# Minibinder design review: ATP synthase subunit delta

A lone histidine marked one edge of the binding site on ATP synthase subunit delta from an Acidobacteriota bacterium. Beside it lay an aspartate, followed by helices and a loop rich in leucine and isoleucine.

Target sequence: MSLGLVANRYAKALLQIALKEKSVTEMNQALHRFTEMQKSHSDLSNLIQLSIIHPKKKAQVVDLILEKSAFSVTFRHFVQVVTEAGRLPLLSQIQKRFNHLVDEREGCLEAKVSSAHPLTEDQKESLIALLSKRTGKKVRLACDMDPRLVGGLKVQVNSTIIDASIVGLLNQMKLKLLAQS

The starting design, a three-helix minibinder of 66 residues: SSAAPAYVIGFALQGVLDVDELRRERRRYRRRIARGGSSPEDRRELRRIDALLSAFRRFARALDRR

All structures and outcomes were computed rather than measured, so every effect on binding is a prediction.

## Helix 1 and the target's hydrophobic face

The predicted verdict on V8I was improved binding. In binder helix 1, both valine and isoleucine rested against target Ile65 and Lys68, and the extra methyl group probably filled that space better. Binder Val16 also gained target Gln60, while binder Phe11 lost target Lys68. This mutant became the baseline.

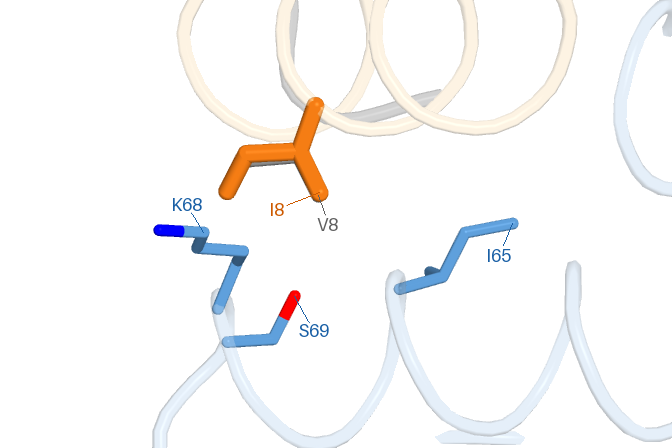
V8I beside target Ile65, Lys68 and Ser69, with the old side chain gray, the new one orange and target residues blue. The close-ups each come from a single predicted structure, whose polar contacts are dashed; a bond that most other predictions lack is treated as absent in the text.

Adding I8L was expected to make binding far weaker. Isoleucine had met target Ile65 and Lys68, but the leucine mutant could not be placed reliably. The two are the same size, which suggested that branching close to the backbone mattered here. Binder Ile8 stayed.

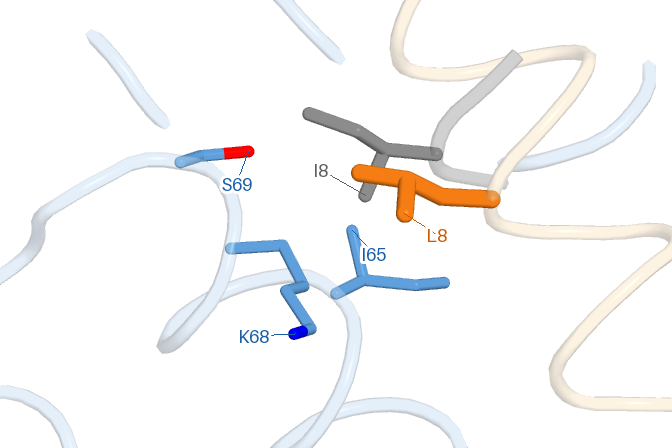
I8L beside target Ile65, Lys68 and Ser69.

Under V16I, predicted affinity went down. At the end of helix 1, isoleucine kept target Gln60 and Val61 and added Lys57. However, binder Ile9 lost target His41, and binder Ala12 lost target Leu64 and Ile65. The added bulk may have shifted the helix in this background, and valine was retained.

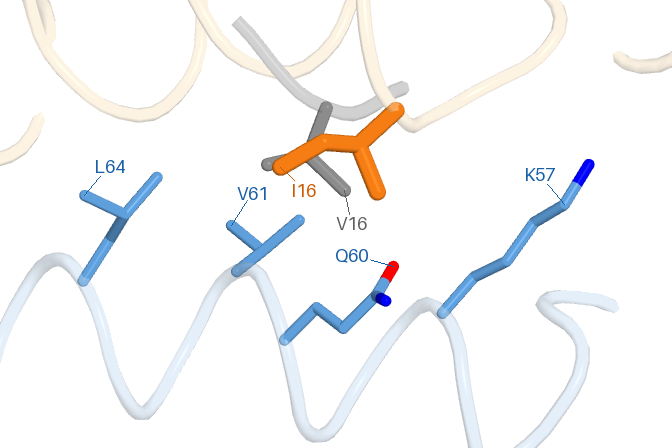
V16I among target Lys57, Gln60, Val61 and Leu64.

## Helix 3 and the center of the site

Upon L52N, the modeled complex formed far less readily. Binder Leu52, in helix 3, had lain against target Asn46 and Leu47, and the mutant had no dependable bound arrangement. A short polar amide was probably poor cover for the target leucine. The baseline stood.

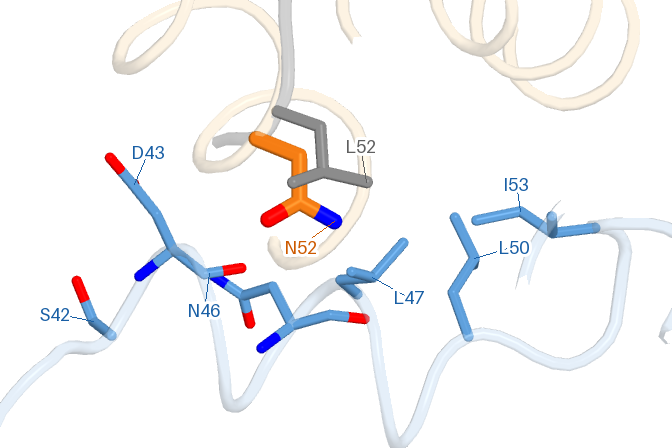
L52N laid onto the earlier pose, near target Asp43, Asn46, Leu47 and Leu50.

The mutant carrying F11Y, E45D, R48L and L52K was predicted to underperform the baseline badly. Binder Phe11 had touched target Leu64, while the three helix 3 residues had lined the target stretch from Asn46 to Ser51. No convincing complex emerged, and the set was dropped. A charge beside target Leu47 was a plausible cause, though not an isolated one.

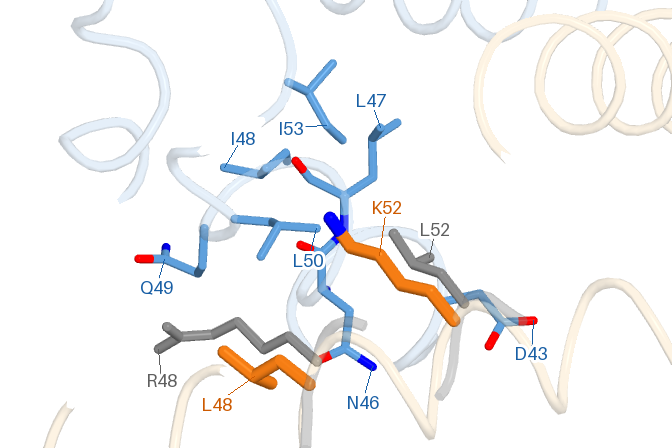
L52K and R48L laid onto the earlier pose, near target Asn46, Leu47, Gln49 and Leu50.

For A12R, the computed verdict was much worse binding. Binder Ala12, midway along helix 1, had fitted against target Leu64 and Ile65. The mutant found no reliable placement, probably because a long, charged side chain could not fit that close hydrophobic contact. Alanine stayed.

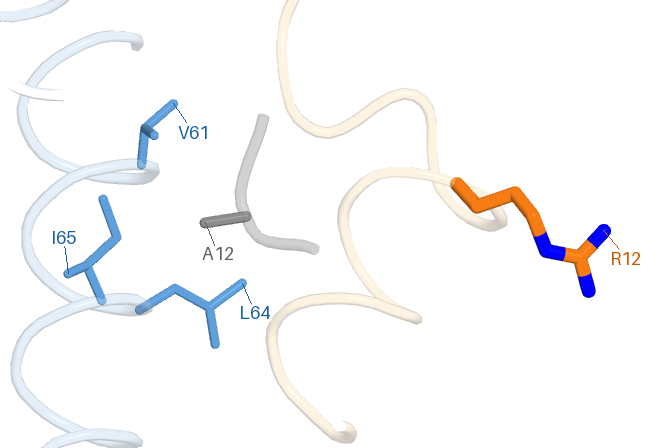
A12R laid onto the earlier pose, against target Val61, Leu64 and Ile65.

## The binder's periphery

Adding S2F, V19M and R32L was predicted to make little difference to binding. Binder Ser2 had only grazed target His41, and phenylalanine made no lasting contact. Positions 19 and 32 in helix 2 did not engage the target before or after, which probably explained the indifference. Binder Val16 lost target Gln60, and the set was not kept.

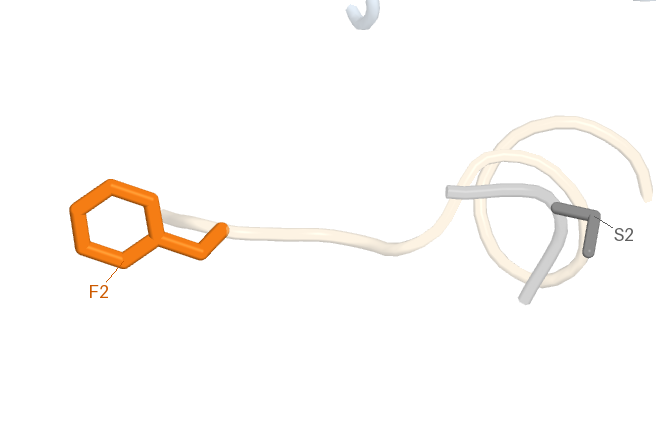
S2F with the old binder laid onto the new pose and no target residue near enough to draw.

## The contact faces of helices 1 and 3

Under I9F, F11V, A12M and V16H, predicted affinity fell sharply. These helix 1 positions had together covered target His41, Asp43, Leu44, Gln60, Val61, Leu64 and Ile65. The mutant lacked a credible bound position and was discarded. Enlarging three of the side chains may have crowded the interface, but no single mutation could be blamed.

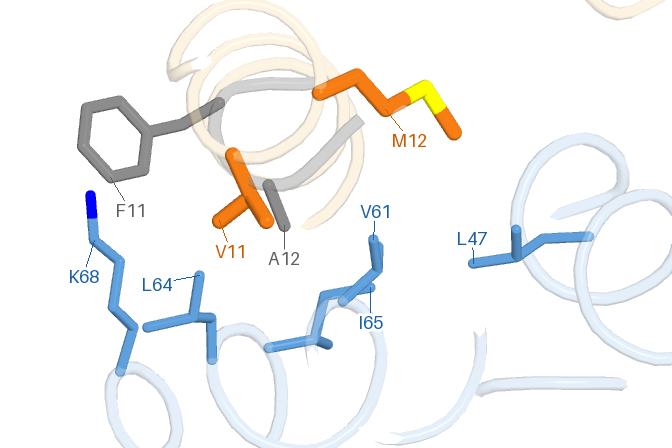
A12M and F11V near target Leu47, Val61, Leu64, Ile65 and Lys68.

With R48Q, the complex was predicted to form far less readily. Binder Arg48, in helix 3, had stretched along target Asn46, Gln49 and Leu50 without a salt bridge. The mutant could not be seated with confidence, perhaps because glutamine offered too little reach and nonpolar surface. Arginine was retained.

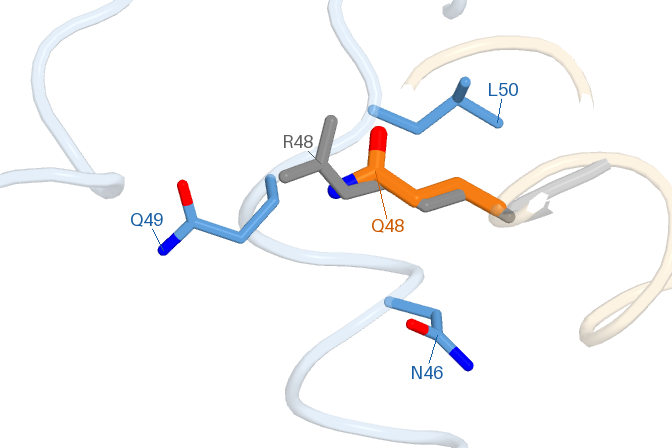
R48Q beside target Asn46, Gln49 and Leu50.

## The flanks around target Asp43 and Ile52

The binder carrying V16I, L22M, E25Q and R58E fell short of the baseline in predicted binding. The helix 2 mutations, at 22 and 25, changed little at the target's loop. In helix 3, glutamate removed the salt bridge from binder Arg58 to target Asp43. Binder Ile16 kept target Gln60 and Val61, but binder Ile9 and Ala12 lost the same contacts as under V16I alone. Either disturbance could have contributed, and the baseline stood.

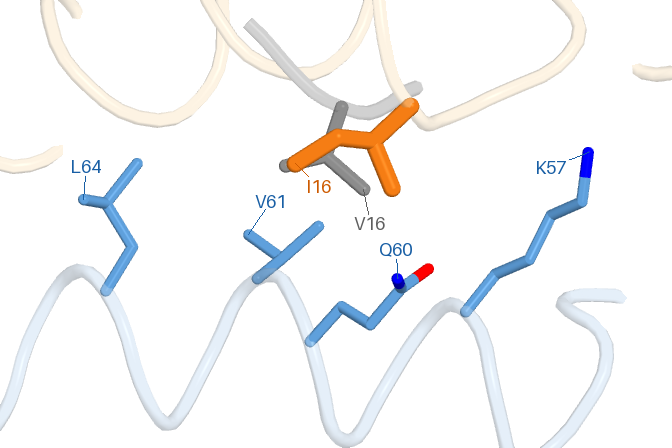
V16I near target Lys57, Gln60, Val61 and Leu64.

The modeled verdict on A6R, I9L, L22I and R58L was greatly worsened binding. The salt bridge to target Asp43 moved from binder position 58 to 6, and binder Ile22 settled against target Ile52. Binder Leu9, however, kept only target Asp43, losing His41, Leu44 and Ile65. Binder Ala12, Leu13 and Ile49 also lost hydrophobic contacts. New polar interactions apparently could not repay the looser core, and the set was dropped.

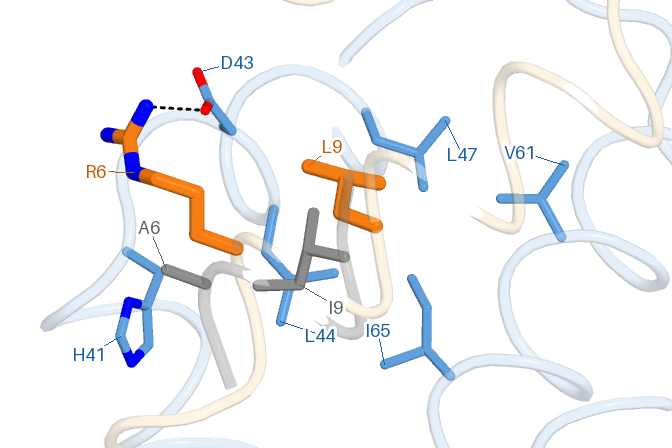
I9L and A6R near target His41, Asp43, Leu44 and Ile65.

Adding S2R, F11M and E21W was expected to make binding much tighter. Binder Glu21, in helix 2, had made no lasting contact, whereas tryptophan lay on target Ile52 and Ile53. Binder Met11 gave up the contact with target Leu64, and binder Arg2 sat near the like charge of target Arg33. Covering the hydrophobic loop with a broad ring seemed the likeliest benefit, although it was never tested alone. All three mutations entered the baseline.

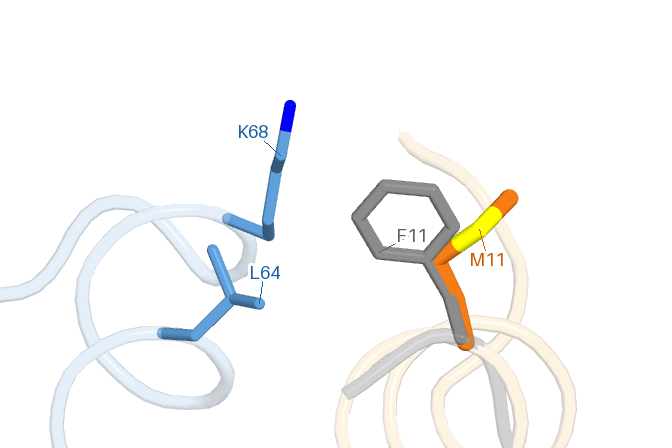
F11M beside target Leu64 and Lys68.

## Along helix 1 to the adjoining loop

Under I9Y, computed affinity dropped steeply. Binder Ile9 had nestled among target His41, Asp43, Leu44 and Ile65, and tyrosine left no trustworthy complex. Together with the phenylalanine and leucine mutants, both confounded by other changes, this suggested a pocket suited to isoleucine's shape. Isoleucine stayed.

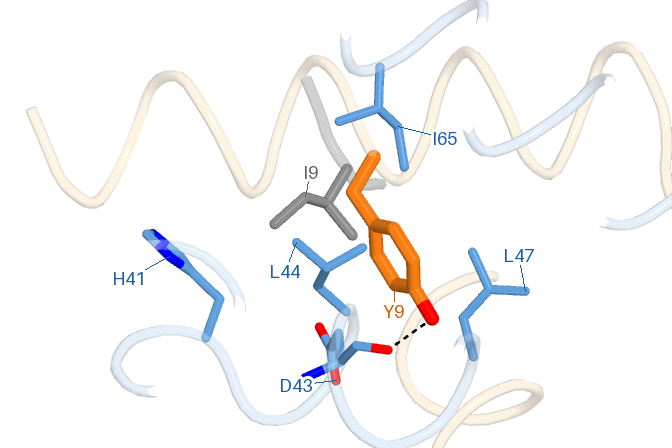
I9Y among target His41, Asp43, Leu44, Leu47 and Ile65.

Upon L13R, L17M and Y29S, the modeled complex formed much less readily. Binder Leu13 in helix 1 had covered target Leu47, binder Leu17 in the loop had met target Ile53 and Val61, and binder Tyr29 in helix 2 had touched target Ile52. The mutant's placement was unresolved, and it was discarded. Burying a charge or removing the ring could each have been costly.

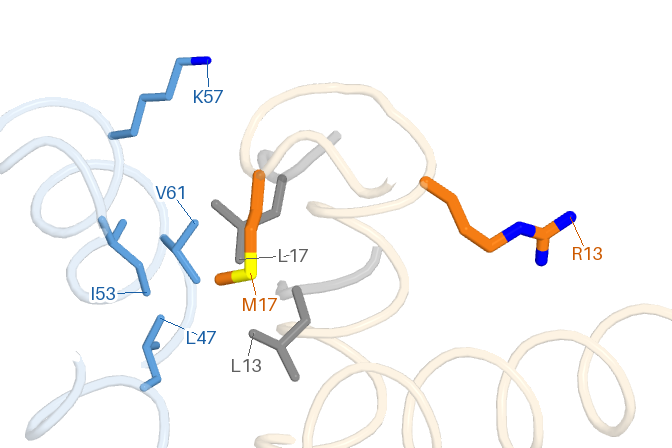
L17M and L13R near target Leu47, Ile53, Lys57 and Val61.

The mutant carrying P5E, Q14A, V16I and E45D outperformed the baseline in predicted binding. Binder Pro5 had simply touched target His41, whereas glutamate hydrogen-bonded to it and reached target Met37. Binder Arg2 gained a hydrogen bond to the backbone of target Ser40, and binder Ile16 added target Leu64. Binder position 14 stayed out of contact, while binder Asp45 kept target Leu50 but lost the hydrogen bonds to target Ser51. Since V16I alone had been unfavorable, the new bonds at the start of helix 1 may have offset or accommodated it. All four mutations were carried forward.

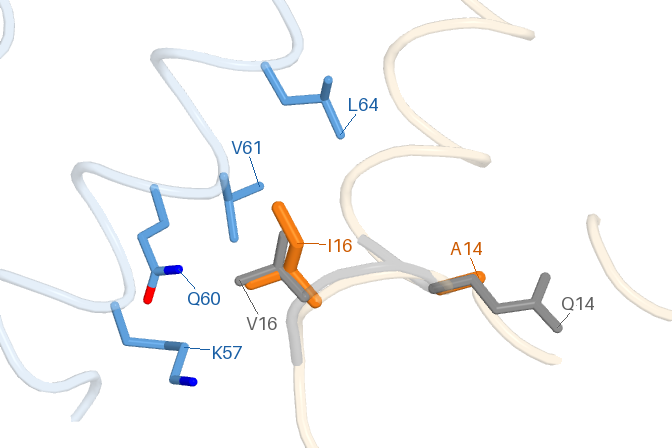
V16I and Q14A with target Lys57, Gln60, Val61 and Leu64.

## Helix 3 and the rim of the interface

For R48M, L52I and L63V, the predicted verdict was worsened binding. Binder Met48 preserved arginine's contacts with target Asn46, Gln49 and Leu50, and binder position 63 remained out of contact. Isoleucine at binder position 52 kept target Asn46 but lost Leu47, and binder Ile16 lost target Lys57. Poorer cover of the target leucine was one possible cause. The set was not kept.

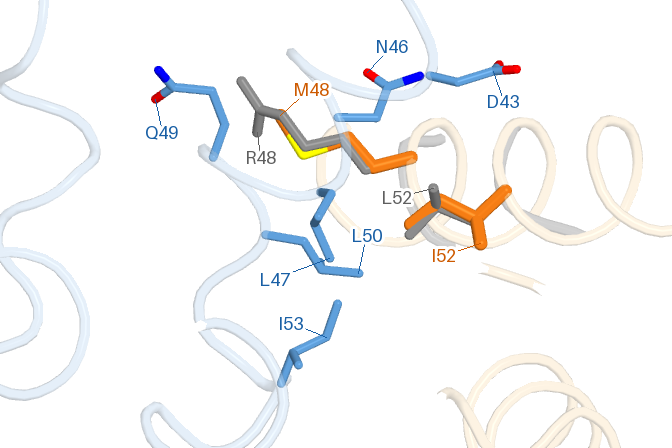
R48M and L52I near target Asn46, Leu47, Gln49 and Leu50.

Adding A4R, G15R and R61E was expected to leave binding about the same. None of these binder positions had engaged the target steadily. In helix 1, Arg4 and Arg15 merely brushed target Lys68 and Leu64, respectively, and Glu61 in helix 3 found no partner. They were probably too peripheral to matter, and the baseline stood.

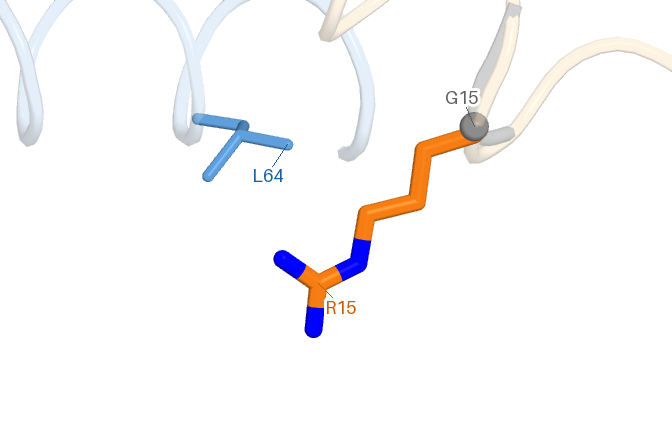
G15R beside target Leu64.

Under D45A, predicted affinity held roughly steady. In helix 3, aspartate had rested on target Leu50, which alanine hardly reached, while binder Arg48 gained a hydrogen bond to target Asn46. The aspartate contact appeared minor or easily compensated, and the mutation was not adopted.

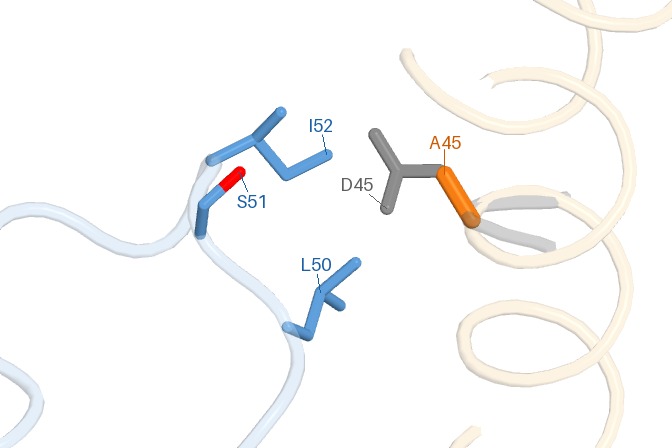
D45A beside target Leu50, Ser51 and Ile52.

## The whole interface

The best design carried S2R, P5E, V8I, F11M, Q14A, V16I, E21W and E45D. It was predicted to bind far better than the starting design, and its interface was modeled with confidence.

Final sequence: SRAAEAYIIGMALAGILDVDWLRRERRRYRRRIARGGSSPEDRRDLRRIDALLSAFRRFARALDRR

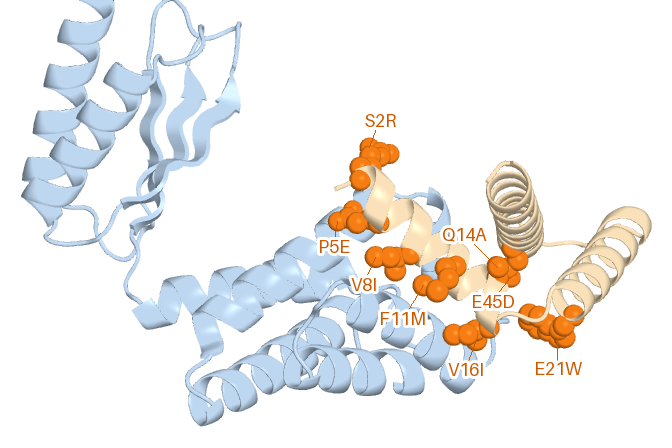
The final complex, with the target pale blue, the binder pale orange and side chains that differ from the start as orange spheres.

The predictions favored a closely fitted hydrophobic face on binder helix 1. That meant isoleucine at 8 and 9 against target Ile65 and its neighbors, a small alanine at 12, and leucine at 13 over target Leu47. On helix 3, they favored leucine at 52 against the same target leucine and a long arginine at 48. Binder Arg58 paired with target Asp43, though its value was never isolated.

Around this core, the favored designs had tryptophan at binder position 21 over target Ile52 and Ile53, and hydrogen-bonding side chains at 2 and 5 near target Ser40 and His41. Each arrived with other mutations, as did binder Ile16, which was unfavorable alone. Binder positions 11 and 45 tolerated some change. The predictions argued against bulky or charged residues in the helix 1 core, polar replacements at 52, glutamine at 48, and treating leucine and isoleucine as interchangeable.